Substitutions in a nanobody against an HPt domain-containing protein

The target is an HPt domain-containing protein from a Saprospiraceae bacterium: MDTSIDLHLMRQIVFDDEKLLEEMIGEWIADTESRVIQMDLHFREKNQLIFKNLHDLKTNLSMISCHDLVQKCQLMIDTSVSTEKLMDEKAWSELLHEINQLIEMMKMKIV

The starting nanobody, numbered sequentially along the chain like the target: QVQLVESGGGLVQAGASLRLSCAASGSLSGILILSVGWYRQAPGKQRELVAAIQVVFREINYADSVKGRFTISRDRAKNMVYLQMNSLKPEDTAVYYCNFKFWVGGKEYDSWGQGTQVTVSS

Computed backbone of the complex, before any changes:
């Protein structure tokens, strides 16, 4: 999991402005933290919005080039497409743990 | 681009049974079907849910007015959805519509059939 973060895309968006980059990272952290909470709630409540949450999370992960987690999110979606079943609790908990670790790594970028 | 065609409607006497069918066609590759169901609209009334299957969650929802009399089922391999309607009442008279809700590429879409008339005479 270590060193999978690449801020190249964010730097392009803010034209290498370091103050704007820090603001964008902070917004990414806040949005991703909120999304993790909503996703877990939707999973527990069997709310179909979980699929939109997974899809939107891929965008956040792609922004920092976390391709392994992008693939994991996509695999969970694709498995539901093929099986018409929701991912199991263990796989879900592992995903959330990995994303929370990633959030902590991103917080270190602005310390 | 999911197309739905209903069939099986008609005129029947109270207490009779009917079975509605809904055939889904079109490009289904990469589509997550979230729900399949039946809605109905009586003259002068708004369209209301009759029965739906929440596909991924394995849950079935029925309107209170049809519980115990109607049964929704699905044949995934044939892309068919059925509504078995038993003990029909005049109050069940309506146009019945098939609905698929599906998700692809981050967006939800609805597909509706054109409807089939069910008329129950007293």
């Amino acid at each position: 999991m270590d060193t999978s973060i690449d801020l190249h895309l964010m730097r392009q968006i803010v034209f290498d402005d370091e103050k704007l980059l820090e603001e964008m990272i902070g917004e990414w952290i806040a949005d991703t933290e909120s999304r993790v909470i909503q996703m877990d709630l939707h999973f527990r409540e069997k709310n179909q919005l979980i699929f939109k949450n997974l899809h939107d999370l891929k965008t956040n992960l792609s922004m920092i080039s976390c391709h392994d987690l992008v693939q994991k999110c996509q695999l969970m979606i694709d498995t539901s497409v093929s099986t018409e079943k929701l991912m199991d609790e263990k796989a879900w908990s592992e995903l959330l743990h990995e994303i929370n670790q990633l959030i902590e790594m991103m917080k270190m970028k602005i310390v | 681009q999911v197309q739905l065609v209903e069939s099986g409607g008609g005129l029947v006497q109270a207490g009779a049974s009917l079975r509605l069918s809904c055939a889904a066609s079109g490009s289904l590759s990469g589509i997550l079907i979230l729900s399949v169901g039946w809605y109905r609209q009586a003259p002068g009334k708004q369209r209301e849910l009759v029965a739906a299957i929440q596909v991924v969650f394995r849950e079935i929802n029925y309107a209170d007015s049809v519980k115990g009399r109607f049964t929704i089922s699905r044949d995934r391999a044939k892309n068919m959805v059925y509504l078995q309607m038993n003990s029909l009442k005049p109050e069940d008279t309506a146009v019945y519509y098939c609905n698929f809700k599906f998700w692809v590429g981050g967006k939800e879409y609805d597909s509706w059939g054109q409807g089939t008339q069910v008329t129950v005479s007293s």

All structures and outcomes here are computed predictions, and none has been tested experimentally.

1. What does L32S+F57E do to the starting nanobody, our first template? Predicted affinity falls sharply. In the template, L32 in CDR1 rests against the target's F51, S80 and V81, while F57 in CDR2 lies against its K46, N47, Q48 and L86. The variant has no reliable pose, perhaps because two hydrophobic contact residues become polar at once.

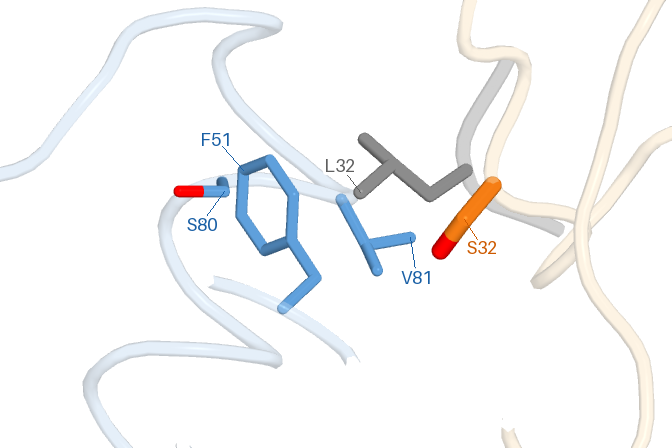
L32S near target F51, S80 and V81, with the variant overlaid on the template's pose, the old side chain gray, the new one orange and target residues blue. The close-ups each come from a single predicted structure, whose polar contacts are dashed; a bond that most other predictions lack is treated as absent in the text.

2. How does W103L+G106F, in CDR3, fare? It is expected to hurt badly. The template's W103 meets the target's helical residues F51, H55 and I77, and its G106 only grazes H55. The variant cannot be placed with confidence. Losing the broad aromatic ring could be responsible, as could putting bulk where a glycine was.

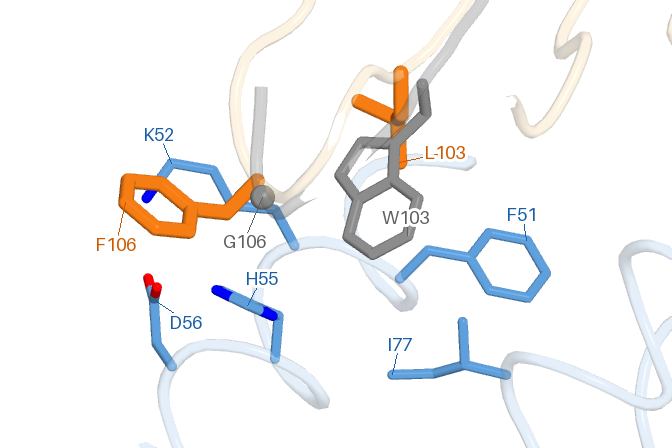
W103L+G106F with target F51, K52, H55, D56 and I77.

3. What if W103L comes with a CDR2 substitution, as V56G+W103L? The variant scores far below the template. Binder V56 normally nestles against target F51, K85 and L86, so both substitutions take hydrophobic surface away from F51. That may explain why no dependable pose emerges.

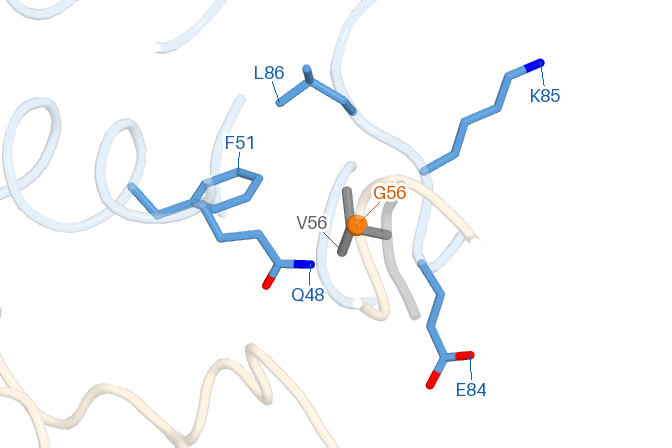
V56G with target Q48, F51, E84, K85 and L86.

4. What follows from V56T+F57S+G106N? This is expected to be a much weaker binder, and its pose is uncertain. Threonine keeps the shape of binder V56 but adds a hydroxyl, serine removes the ring at 57, and asparagine replaces the glycine near target H55. A plausible cost is the loss of nonpolar cover for target L86, which V56 and F57 both touch.

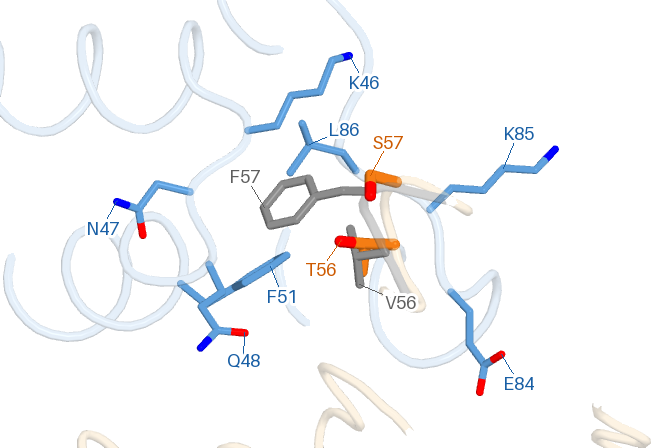
V56T+F57S with target K46, N47, Q48, F51, E84, K85 and L86.

5. And F57W+G106L? The pair is predicted to diminish binding greatly. Binder position 57, facing target K46, N47, Q48 and L86, stays aromatic, yet no trustworthy pose results. All three variants that replace the binder's G106 have fared badly, so CDR3 may need glycine's small size or flexibility there, although each carries other substitutions.

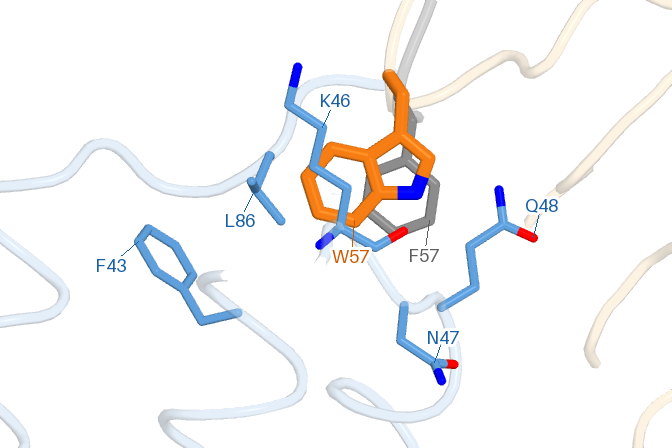
F57W with target F43, K46, N47, Q48 and L86.

6. What is the effect of L34W+R58K+E59Q? Predicted affinity drops steeply. In the template, L34 in CDR1 sits against target Q48 and F51, R58 hydrogen-bonds to the backbone of target E84, and E59 forms a salt bridge with target K46. Tryptophan may not fit at 34, and glutamine lacks the charge for that bridge, but with no clear pose the causes cannot be separated.

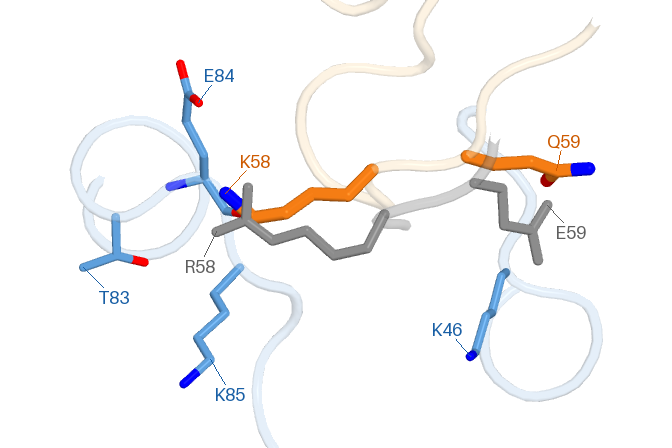
R58K+E59Q with target K46, T83, E84 and K85.

7. How does G30A+L34Q, in CDR1, compare? It scores well below the template, by a large margin, and has no settled pose. Binder G30 only brushes target V81, whereas L34 lies directly against target Q48 and F51. With both tryptophan and glutamine at 34 appearing in poor variants, a medium-sized nonpolar side chain may fit best.

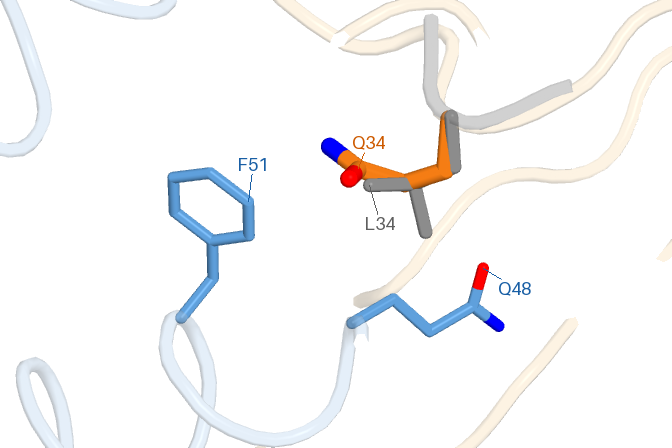
L34Q beside target Q48 and F51, with the variant overlaid on the template's pose.

8. What happens with F57W+R58H+W103F? The combination is expected to help, and it becomes the template. Binder W57 keeps the contacts with target K46, N47, Q48 and L86. H58 gives up arginine's hydrogen bond to the target's E84 backbone, but also eases a close approach of like charges with target K85. Binder F103 holds on to target F51 and trades H55 and I77 for K52, while binder E108 comes to rest on target Q48. No one substitution can take the credit, but tryptophan is evidently tolerated at 57, which casts more suspicion on G106L in variant 5.

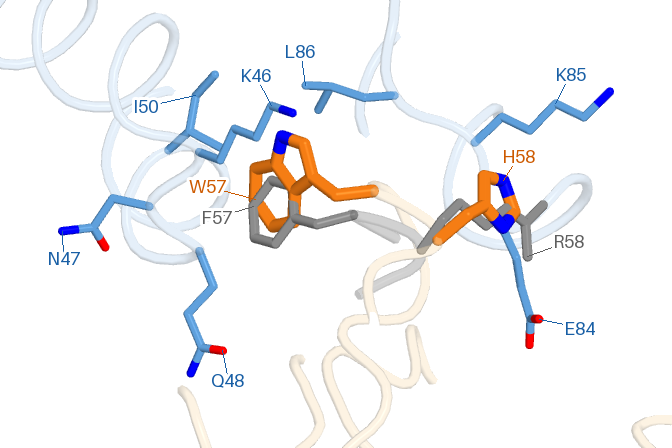
F57W+R58H with target K46, N47, Q48, I50, E84, K85 and L86.

9. What does V55N+F103Q+G105D do to this template? It is predicted to diminish binding severely. The template's V55 leans on target E84, its F103 on target F51 and K52, and its G105 lies at the edge of target H55. All three become polar, and the pose is no longer reliable. Losing the ring beside F51 is one likely contributor.

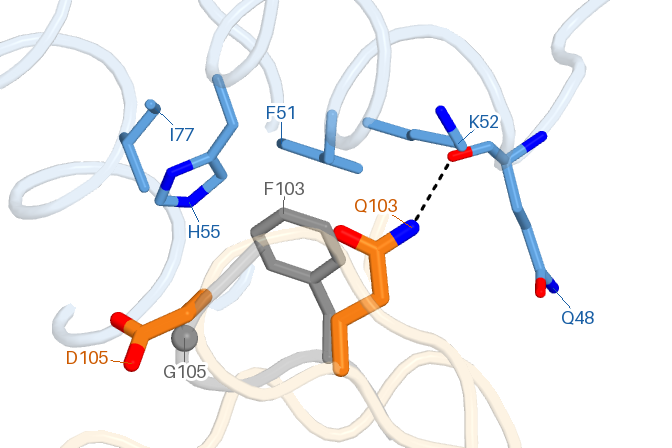
F103Q+G105D with target Q48, F51, K52, H55 and I77.

10. Where does Q54T+F103L stand? Far below the template in predicted affinity, with no convincing pose. Binder Q54 in CDR2 has only a glancing contact with target Q48, while F103 sits firmly against target F51 and K52. Together with variants 2 and 3, this suggests that hydrophobicity alone is not enough at 103 and that a flat ring matters.

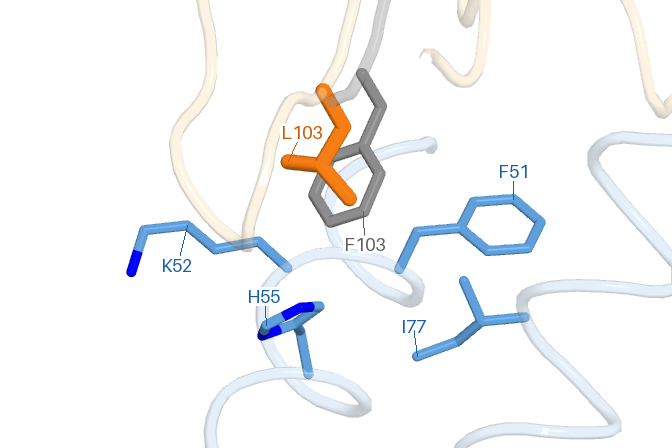
F103L with target F51, K52, H55 and I77.

11. What about I31T+E108D? Predicted affinity rises, and both substitutions enter the template. Binder T31 in CDR1 just skims target V81, as isoleucine did. The shorter D108 in CDR3 loses glutamate's hydrogen bond and close contact with target Q48, and only lightly touches Q48, L49 and K52. Binder F103 adds a contact with target H55, but the contacts do not clearly explain the gain.

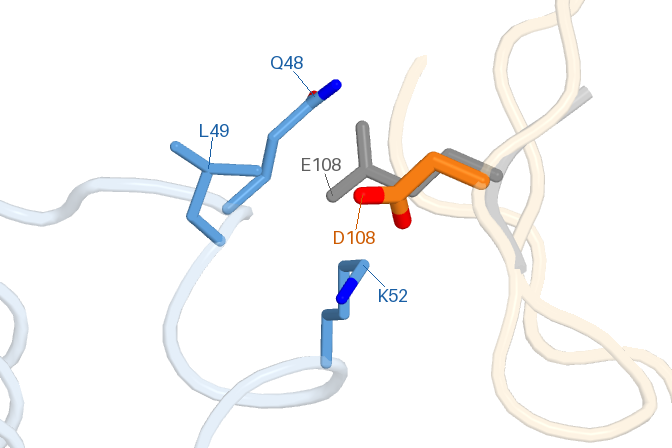
E108D with target Q48, L49 and K52.

12. How does V55T+F103T turn out? It is expected to hurt a great deal. Binder T55 hardly reaches target E84, which valine rested against. T103 makes no lasting contact with the target, whereas phenylalanine covered F51, K52 and H55. Threonine is probably too short and polar to span that helical surface.

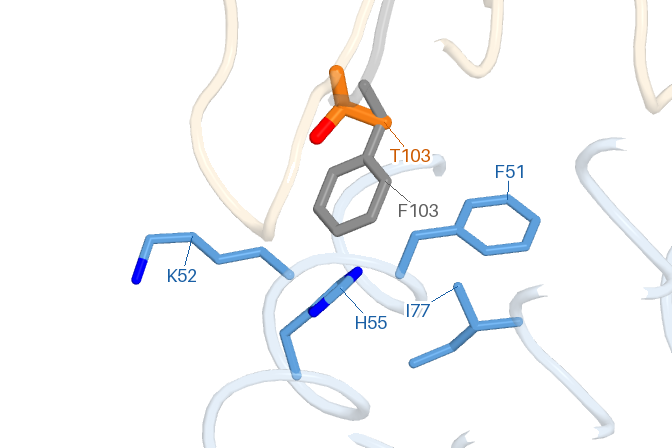
F103T with target F51, K52, H55 and I77.

13. What comes of V56L+W57F+F103L? The variant is expected to be a far weaker binder. Both binder L56 and F57 lose target L86, and L103 loses target H55. Binder L34 also leaves target F51, and the salt bridge from binder E59 to target K46 breaks. New bonds form from binder R76 to the backbone of target V81 and from binder D108 to target K52, but they apparently cannot make up for the losses.

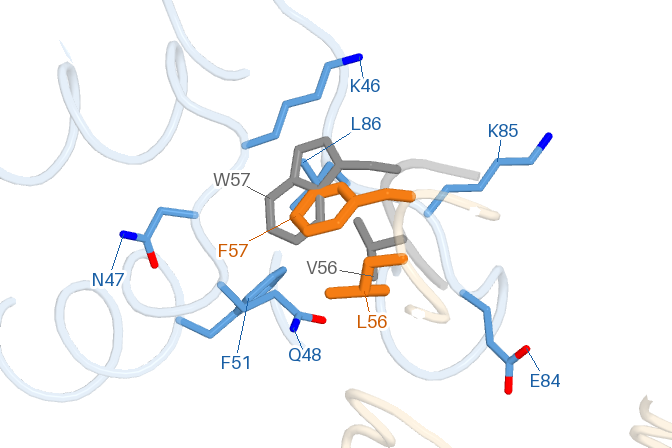
V56L+W57F with target K46, N47, Q48, F51, E84, K85 and L86.

14. What does K101D+F102Y change in CDR3? It is predicted to boost binding and is carried forward as the template. Binder K101 scarcely reached target Q48, but D101 hydrogen-bonds to it, as a carboxylate readily can with a glutamine amide. Binder S35 gains a hydrogen bond to Q48 too, and binder L32 now touches target E84. Neither ring at binder position 102 makes steady target contact. The bonds to Q48 are a plausible source of the gain, though an indirect role for Y102 remains possible.

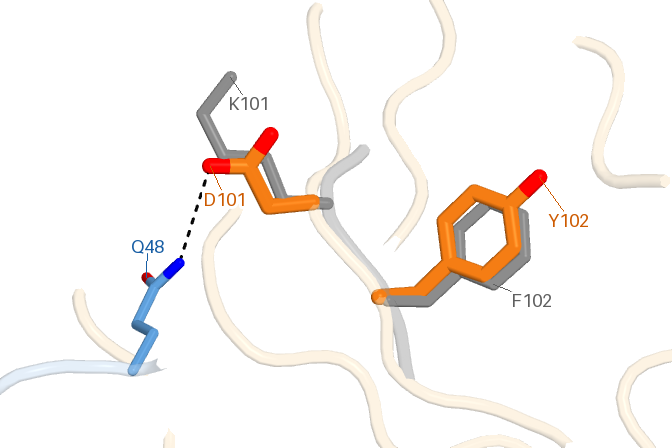
K101D+F102Y with target Q48.

15. How does V56G+W57F perform? Predicted affinity falls a long way, and the pose becomes uncertain. The template's V56 touches target F51, E84, K85 and L86, and glycine has no side chain to fill that space. Since phenylalanine at binder position 57 was workable in the starting design, V56G is the likelier cause.

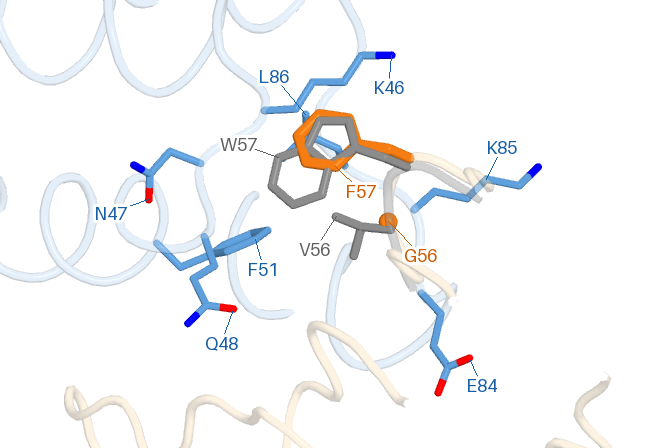
V56G+W57F with target K46, N47, Q48, F51, E84, K85 and L86.

16. What does G30S+F103Y do? It scores below the template, though not drastically. Binder S30 grazes target V81 just as glycine did. Binder Y103 keeps target F51 but exchanges K52 for I77. The retained ring may limit the damage, while the loss could stem from either its added hydroxyl or the replaced glycine.

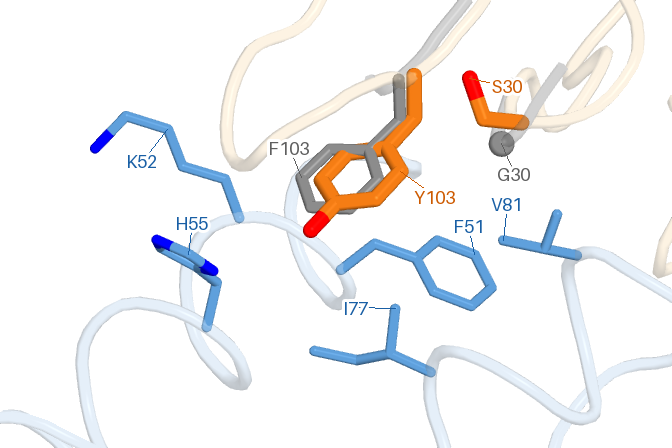
G30S+F103Y with target F51, K52, H55, I77 and V81.

17. What does V56L+W57F do when F103 stays in place? The pair is expected to hurt heavily. Binder L56 loses target L86, and F57 keeps only target K46, letting go of N47, Q48 and L86. Binder L32 parts from target E84, binder S35 loses its hydrogen bond to target Q48, and binder E59 no longer rests against K46. As in variant 13, the longer leucine may push CDR2 out of position.

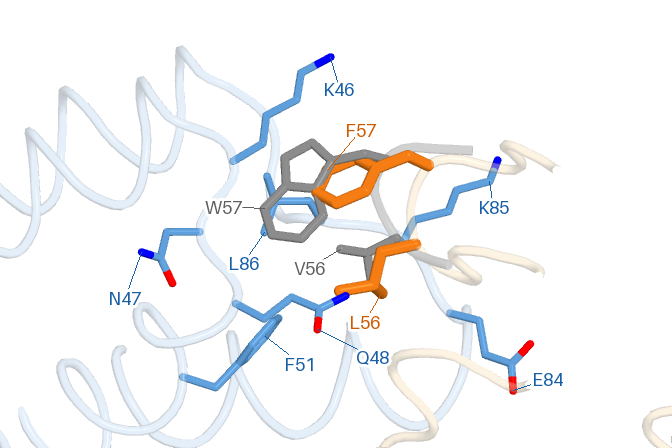
V56L+W57F against target K46, N47, Q48, F51, E84, K85 and L86.

The best design overall is variant 14, which carries I31T+F57W+R58H+K101D+F102Y+W103F+E108D relative to the start. It has a confidently modelled interface and is expected to be a much stronger binder than the starting nanobody.

Its sequence: QVQLVESGGGLVQAGASLRLSCAASGSLSGTLILSVGWYRQAPGKQRELVAAIQVVWHEINYADSVKGRFTISRDRAKNMVYLQMNSLKPEDTAVYYCNFDYFVGGKDYDSWGQGTQVTVSS

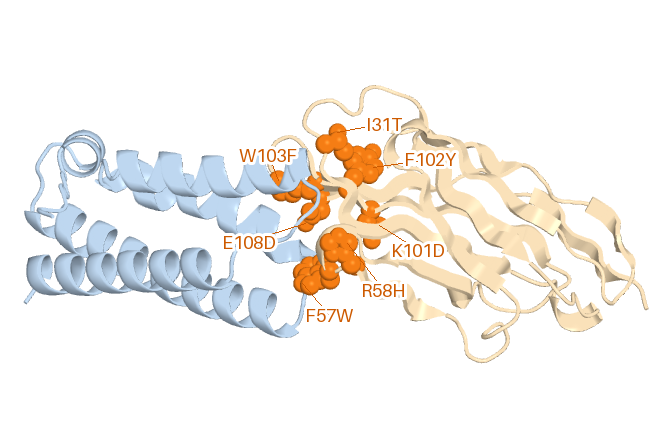
The whole final complex, with the target pale blue, the binder pale orange and the side chains that differ from the start as orange spheres.

What does this target want from a binder? The predictions favor nonpolar cover for target F51, supplied by binder L32, L34, V56 and an aromatic ring at 103, where the best design has phenylalanine. In CDR2 they favor a compact valine at 56 and an aromatic at 57, tryptophan in the best design, which together reach target L86.

Around that core, they favor hydrogen-bond partners for target Q48, here binder S35 and D101. The best design also keeps a salt bridge from binder E59 to target K46, and holds target E84 with binder V55 and salt bridges from the framework's R74 and R76. Those two arginines were never varied, so their importance is inferred from contacts alone.

The predictions disfavor non-aromatic residues at binder position 103, glycine, threonine or leucine at 56, small or polar replacements at 32, 55 and 57, tryptophan or glutamine at 34, and replacing the glycines at 30, 105 and 106. Because every variant combines substitutions, each of these preferences is an inference from combinations.